User: The target is ribosome maturation factor RimM from Burkholderiaceae, possibly a single domain of it.

Target sequence: MHQPPSDLIELGQVFDAQGLKGHIKVRPYSPDPIALLQCKQICLQRDGARGASIDATYTVNQAKLHSGFVVMALEGVTDRDAALLLKGSSLKLPRTSFPKTEQGTYYWIDLIGCRVLNEEGAELGYVDEIAEYGAHPVMTVGKELIPFVPDLVKSVDLQASDAGGVGTIVVAWQANWSK

Starting binder: MTVEERLRALFTEEEIEEYKRDFRRVLREILENREAARERVASAKVNPNDSTHTREEAFALSQLYKLEMKELEQ

Predicted starting complex, target first:
Amino acid sequence: MHQPPSDLIELGQVFDAQGLKGHIKVRPYSPDPIALLQCKQICLQRDGARGASIDATYTVNQAKLHSGFVVMALEGVTDRDAALLLKGSSLKLPRTSFPKTEQGTYYWIDLIGCRVLNEEGAELGYVDEIAEYGAHPVMTVGKELIPFVPDLVKSVDLQASDAGGVGTIVVAWQANWSK
Amino acid sequence: MTVEERLRALFTEEEIEEYKRDFRRVLREILENREAARERVASAKVNPNDSTHTREEAFALSQLYKLEMKELEQ
Repeated sequence: MHQPPSDLIELGQVFDAQGLKGHIKVRPYSPDPIALLQCKQICLQRDGARGASIDATYTVNQAKLHSGFVVMALEGVTDRDAALLLKGSSLKLPRTSFPKTEQGTYYWIDLIGCRVLNEEGAELGYVDEIAEYGAHPVMTVGKELIPFVPDLVKSVDLQASDAGGVGTIVVAWQANWSK
Repeated sequence: MTVEERLRALFTEEEIEEYKRDFRRVLREILENREAARERVASAKVNPNDSTHTREEAFALSQLYKLEMKELEQ
């Protein structure tokens, strides 16, 4: 079988045109849109319920953060009218095109689904969800809300996830705290 | 030691109320549209070393948030 399309992650929406030379103004969903700023290609998608449908890949010639938006120059989109035709499109990237992280830094989407063990080896559950409450992200593991902080999160091993298995997170959390 | 006792040993009353407000706001946003909330963080990253909270502080906040979650989902 030829290579199927990668799973695409929606990261923003084309909000408007910027200027007269065909740049698009993308509203990022993330407050830190590093994936959009470093990407080389994007997928734009818009169903045809309220206009022309879009499902196309574009080469990104330039991406820059400006006033909370990512302004992109796309190959082949060279005037304001062309950019305006893309308004309302969902912007998507495959996970495999996300920038590599430093040791100790993890994408939230890679942590979801990981098995969570305490330091004694007791299984506490799996990461169902992550959200930022207060000054740190918090993992939902069953009925527990486990903050992602260094004194609690002792290791993150995603190697089994890379091989199609399930990653493992070890936390300094006692099993009886779950009651 | 009760959740309240643990929290008051670590945080001021004003800080506790601020944590409650922040948690309720975020949880309501998630419950209102979970798919949109997940899209907002689809490329989010974390390094646990970015946090300055101690284990005891983090655990106390976890307990606070569990109580607040039960209250909002009743």

Advisor: All structures and binding effects here are computed, not measured.

User: Is the binder's N47D mutant predicted to hold onto the target as well as the starting design?

Advisor: No, much less well. In a binder loop, Asn47 rests against the target's Gly104 and Thr105 and hydrogen-bonds to Thr105. Asp47 loses that bond and only grazes both residues. Aspartate is similar in size, but charged and without a side-chain donor, so the neutral amide seems to matter.

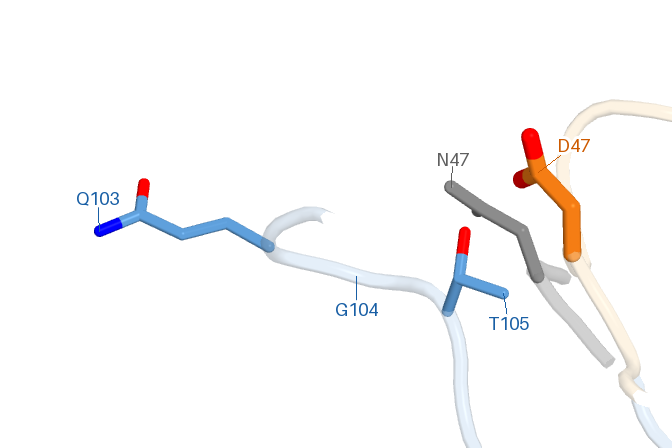
N47D beside the target's Gln103, Gly104 and Thr105, with the old side chain gray, the new one orange and target residues blue. In every panel, a dashed line is a polar contact in that particular model; the text goes by what most predictions agree on, which may be fewer bonds.

User: How does the K45I plus N49I mutant fare against the parent, the best design so far?

Advisor: Far worse, by prediction. In the parent's loop, Lys45 lies along the target's Thr101, Thr105 and Tyr107 and makes a backbone hydrogen bond with Trp108, while Asn49 just brushes the target's Pro150. The mutant has no reliably modelled placement, so neither edit can be singled out.

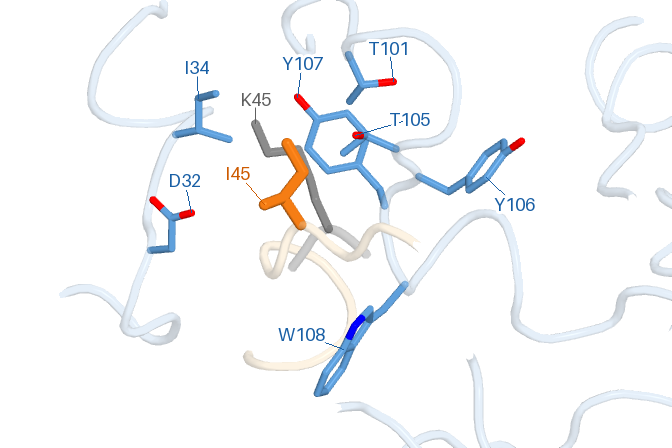
K45I with the target's Thr101, Thr105, Tyr107 and Trp108.

User: Gain, loss or no change from A58M?

Advisor: A large predicted loss. Ala58, in the binder's fourth helix, nestles against the target's Pro147, Val149 and Leu152. With methionine, the model finds no convincing bound arrangement. Although the patch is hydrophobic, it probably lacks room for a long side chain.

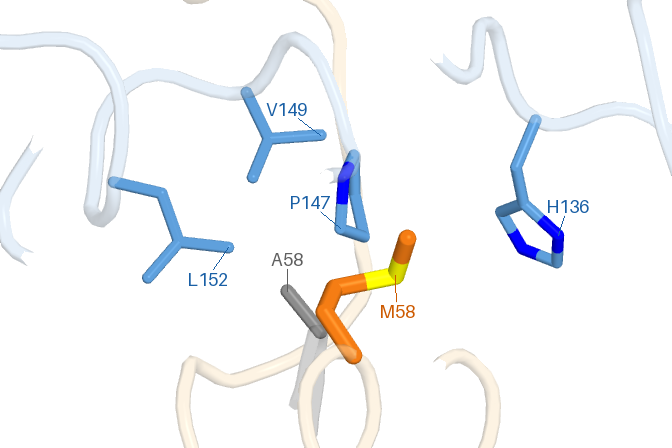
A58M with the target's His136, Pro147, Val149 and Leu152.

User: Does the K45N mutant keep the parent's grip?

Advisor: No, it is predicted to hold less well. Asn45 keeps the backbone bond with the target's Trp108 and the contacts with Thr105 and Tyr107, but no longer reaches Thr101. Lysine's length or charge may suit this surface better.

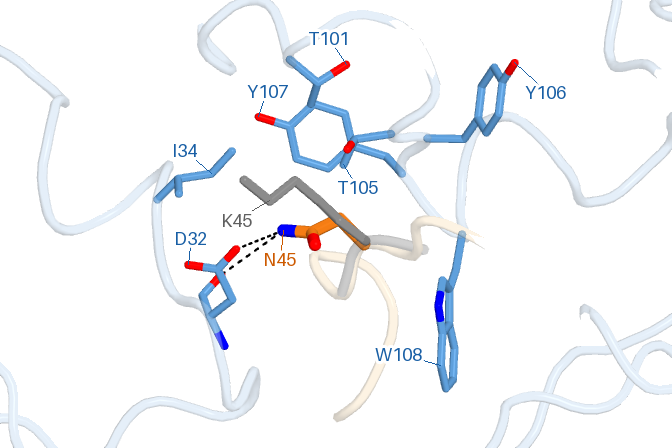
K45N with the target's Thr101, Thr105, Tyr107 and Trp108.

User: How does R34P compare with the parent?

Advisor: About equally, in the predictions. Arg34, in the binder's third helix, forms a salt bridge with the target's Glu129, whereas Pro34 makes no lasting contact. That bridge appears dispensable, perhaps because water competes for exposed charges. The parent stays.

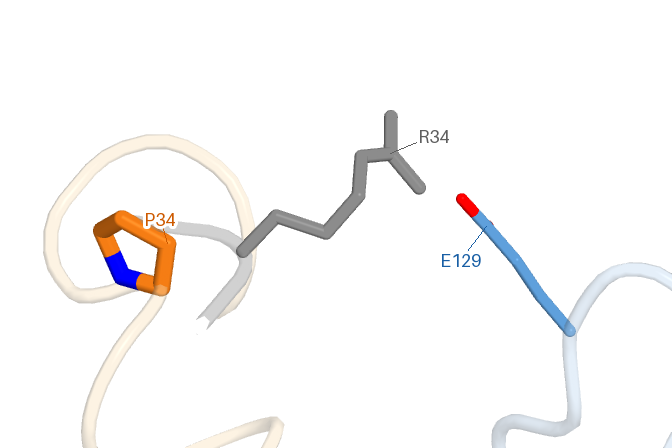
R34P with the target's Glu129.

User: Is S43A a gain, a loss or no change?

Advisor: Essentially no predicted change. At this binder loop position, both serine and alanine touch the target's Phe98, so the hydroxyl seems to add little. Ser43 stays.

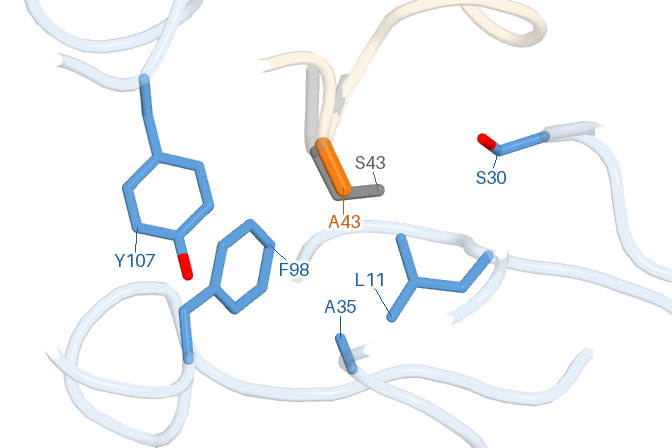
S43A with the target's Leu11, Ser30, Ala35, Phe98 and Tyr107.

User: Does the F23N mutant hold on as well as before?

Advisor: No, its predicted hold is far weaker. Phe23, in the binder's second helix, sits against the target's Tyr133 and Leu145, while Asn23 only skims Tyr133 and Gly134. The binder also loses Ser62's hydrogen bond to the target's Leu145 backbone and Lys66's salt bridge to Glu144. A small polar group probably leaves this hydrophobic patch poorly covered.

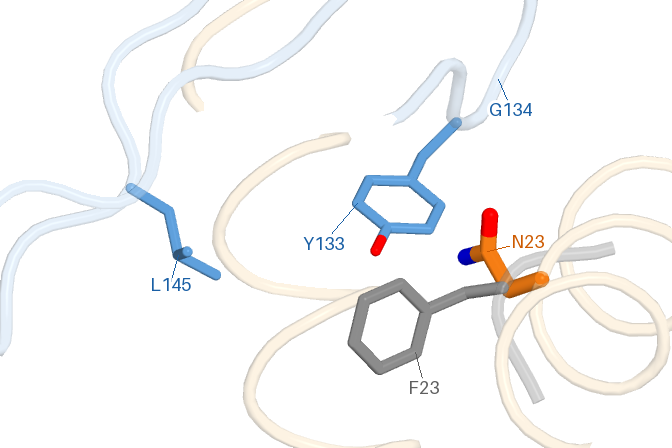
F23N with the target's Tyr133, Gly134 and Leu145.

User: How does the K66V mutant fare?

Advisor: Worse than the parent, as modelled. Lys66, in the binder's fourth helix, pairs with the target's Glu144 and leans on Leu145. Valine keeps the Leu145 contact and adds Ser178, but cannot form the salt bridge, which likely explains the drop.

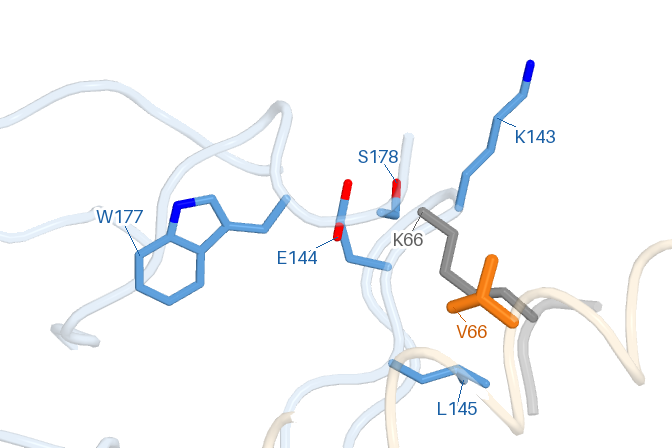
K66V with the target's Glu144, Leu145 and Ser178.

User: Gain, loss or no change from V46K?

Advisor: A large predicted loss. The binder's Val46 tucks against the target's Trp108, Pro137 and Phe148, and its backbone hydrogen-bonds to that of Tyr106. Lys46 has no stable contact, and the binder docks differently. Burying a charge among those rings would be costly, which suggests that valine anchors the loop.

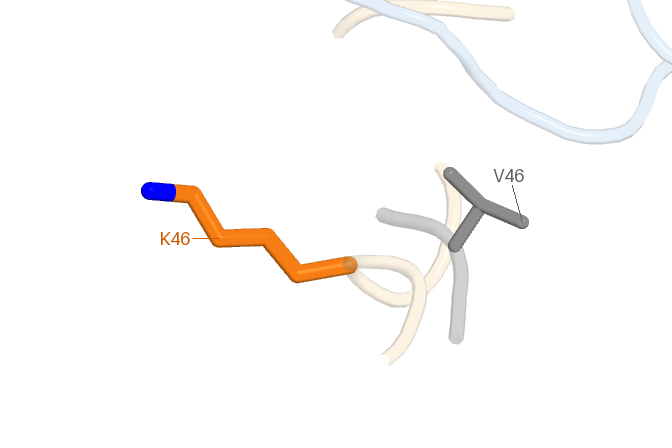
V46K with the old binder laid onto the new pose, where no target residue is close enough to be drawn.

User: Does the K66R mutant hold the target as well as the parent?

Advisor: No, less well by prediction. Arg66 keeps the positive charge but meets the target's Ser178, hydrogen-bonding to its backbone, and gives up Glu144 and Leu145. As with valine, the salt bridge is gone, so charge seems useful here only when it reaches its partner.

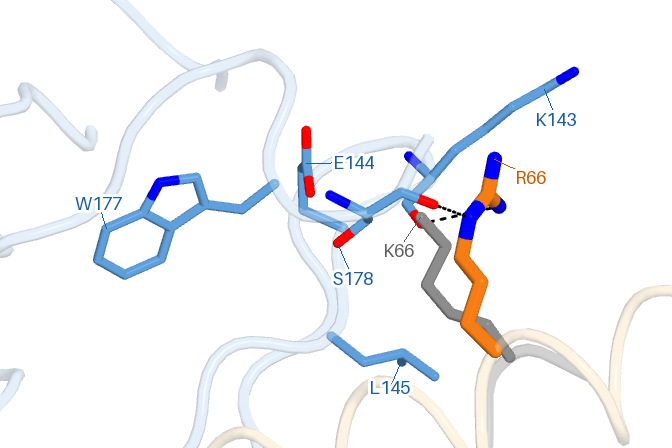
K66R with the target's Glu144, Leu145 and Ser178.

User: Briefly, how does L61R compare?

Advisor: It is predicted to fare far worse. Leu61, in the binder's fourth helix, scarcely meets the target's His136, and Arg61 gains a hydrogen bond to the target's Tyr133 backbone. These contacts don't explain the drop. Leucine may support the binder's own fold.

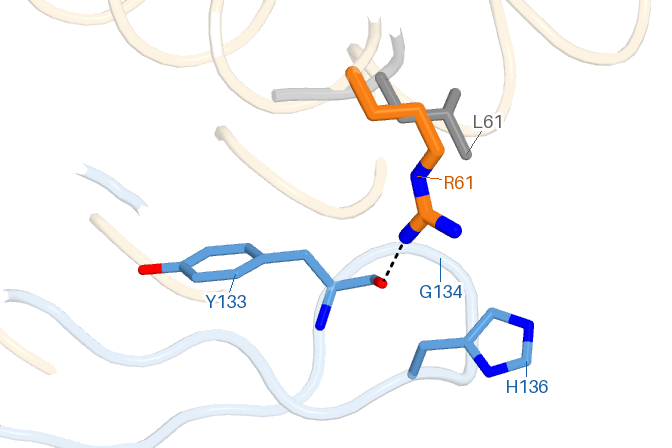
L61R with the target's Tyr133, Gly134 and His136.

User: Gain, loss or no change from L27F together with R55G?

Advisor: A predicted gain, and this mutant becomes the parent. In the binder's second helix, Phe27 settles against the target's Tyr133, which leucine only brushed. In the fourth, Gly55 keeps the backbone hydrogen bond with the target's Asp151 but sheds arginine's packing against Asp151 and Leu152. The binder's Ser62 also trades its hydrogen bond to Leu145 for simple contact. Aromatic packing may help, but neither edit appears alone, so credit can't be assigned.

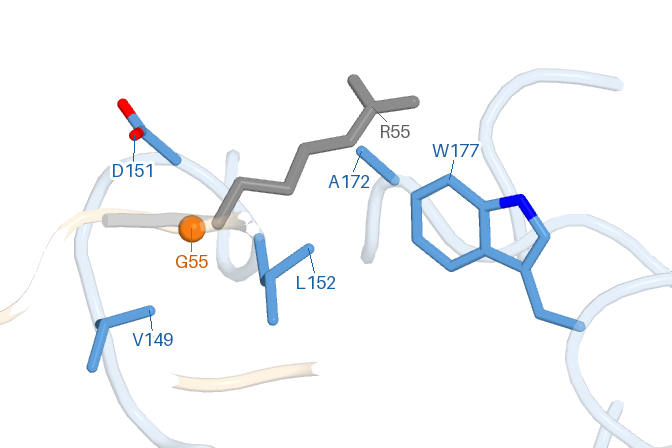
R55G with the target's Val149, Asp151 and Leu152.

User: Does the A37F mutant hold on as well as this new parent?

Advisor: Yes, and the prediction is even better, so Phe37 is carried forward. Ala37, in the binder's third helix, has no consistent target contact, while phenylalanine reaches Ala131 on a target strand. The neighboring binder residue Arg38 also gains contact with Glu129 and a hydrogen bond to the Asp128 backbone. The ring plausibly fills unused space and steadies this edge.

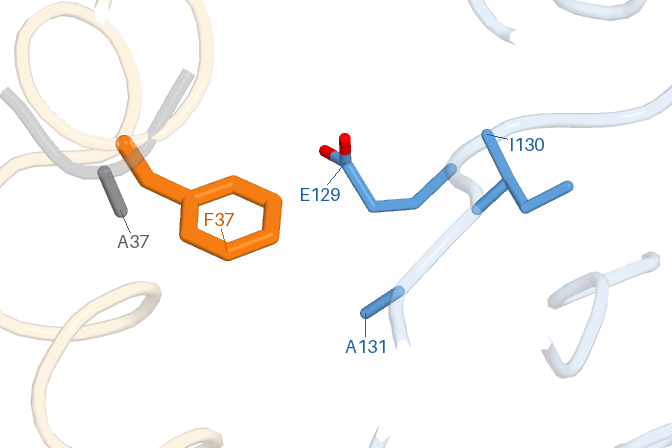
A37F with the target's Glu129, Ile130 and Ala131.

User: How does R38M fare against the parent?

Advisor: About equally, as computed, so Arg38 stays. The binder's arginine touches the target's Ile112, bonds to the Asp128 backbone and forms a salt bridge with Glu129. Methionine retains only a faint touch on Ile112. Those polar contacts seem to add little, making them an unlikely source of the A37F gain.

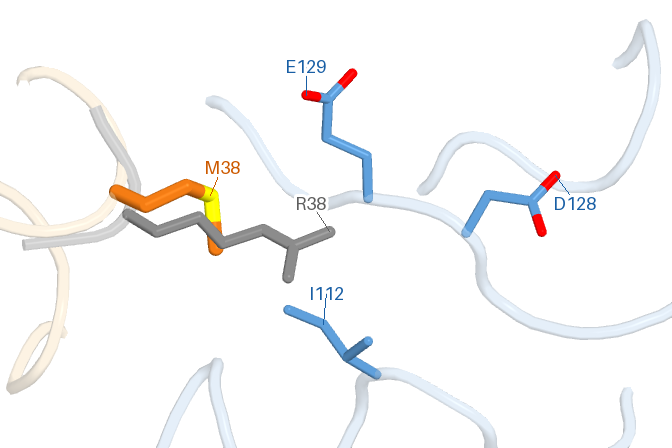
R38M with the target's Ile112, Asp128 and Glu129.

User: Is A58K a gain, a loss or no change?

Advisor: A large loss in the predictions. Lys58 keeps the target's Val149 but swaps Pro147 for His136. The binder's loop also loses contacts: Asn47 with Gly104, Ser51 with Val149 and His53 with His136. With both methionine and lysine faring badly, crowding is the likely cause.

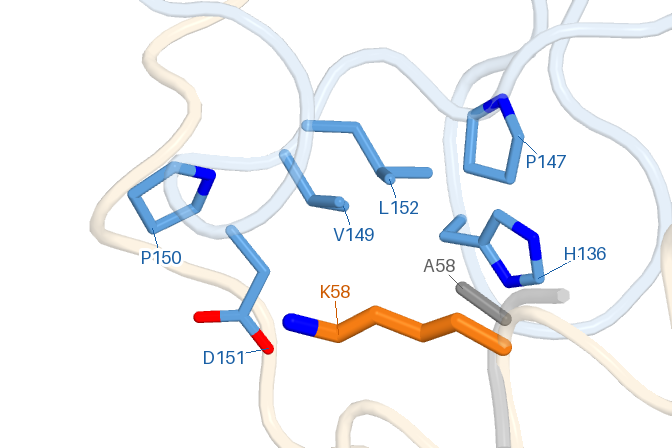
A58K with the target's His136, Pro147, Val149 and Leu152.

User: Does the F23M plus V41I mutant keep the parent's hold?

Advisor: No, it is expected to hold less well. Met23 still contacts the target's Tyr133 and adds a backbone hydrogen bond to it. Ile41, in the binder's third helix, meets the target's Trp108 just as valine does. Losing the ring might matter, but the contacts offer no clear explanation, and either edit could be responsible.

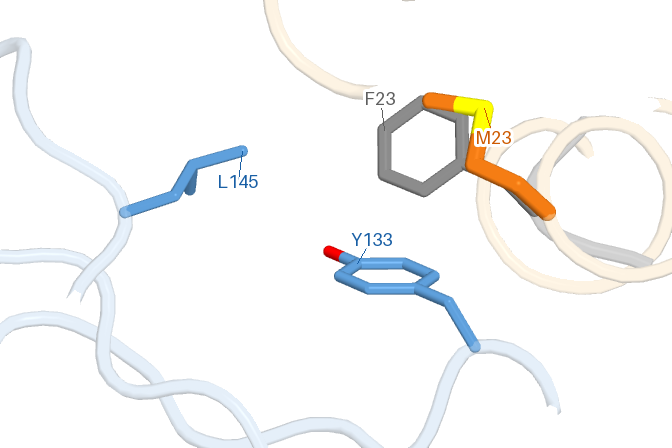
F23M with the target's Tyr133 and Leu145.

User: How does S43E compare?

Advisor: It fares better by prediction and becomes the parent. By now, the binder's Ser43 makes only glancing contacts. Glu43 reaches the target's Leu11, Ser30, Pro33 and Ala35, and hydrogen-bonds to the backbone of Ile34 and Ala35. Those two begin a helix, where free backbone NH groups welcome a carboxylate. Glutamate probably caps that helix, which alanine could not do.

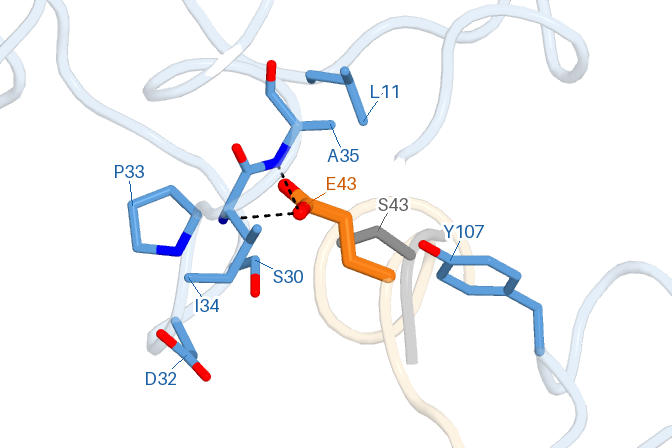
S43E with the target's Leu11, Ser30, Pro33, Ile34 and Ala35.

User: Gain, loss or no change from E43V with K66P?

Advisor: A large predicted loss. Val43 touches the target's Ala35 and Phe98 but loses the hydrogen bonds to Ile34 and Ala35. Pro66 contacts the target's Leu145, gives up the Glu144 salt bridge and may distort the binder's helix. Both edits plausibly hurt, though their shares can't be separated.

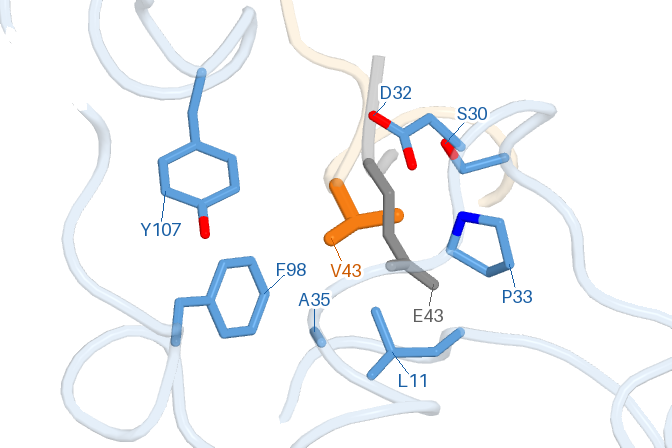
E43V with the target's Leu11, Ser30, Pro33, Ala35 and Phe98.

User: Which design is best overall?

Advisor: The one carrying L27F, A37F, S43E and R55G. It is predicted to bind far better than the starting design, with a confidently modelled interface.

Final binder: MTVEERLRALFTEEEIEEYKRDFRRVFREILENREAFRERVAEAKVNPNDSTHTGEEAFALSQLYKLEMKELEQ

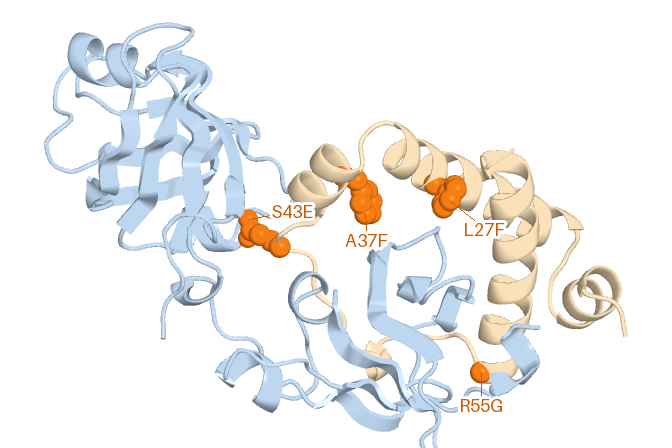
The whole final complex, with the target pale blue, the binder pale orange and the side chains that differ from the start as orange spheres.

User: What does this target want from a binder?

Advisor: The predictions favor a loop whose backbone pairs with the target's Tyr106 and Trp108. Within it, they favor hydrophobic Val46 against Trp108, Pro137 and Phe148, long Lys45 along Tyr107, neutral Asn47 bonded to Thr105, and Glu43 at the helix that starts with Ile34.

On the binder's helices, they favor Phe23 over the target's Tyr133 and Leu145, Phe37 against Ala131, small Ala58 beside Pro147 and Val149, and Lys66 paired with Glu144. Phe27 and Gly55 are supported only as a pair. The binder's Arg34 and Arg38 each seem replaceable, despite their salt bridges to Glu129.

The predictions disfavor long side chains at binder position 58, lysine at 46, aspartate at 47, asparagine at 23 or 45, arginine at 61, and replacements at 66 that lose the bridge to the target's Glu144.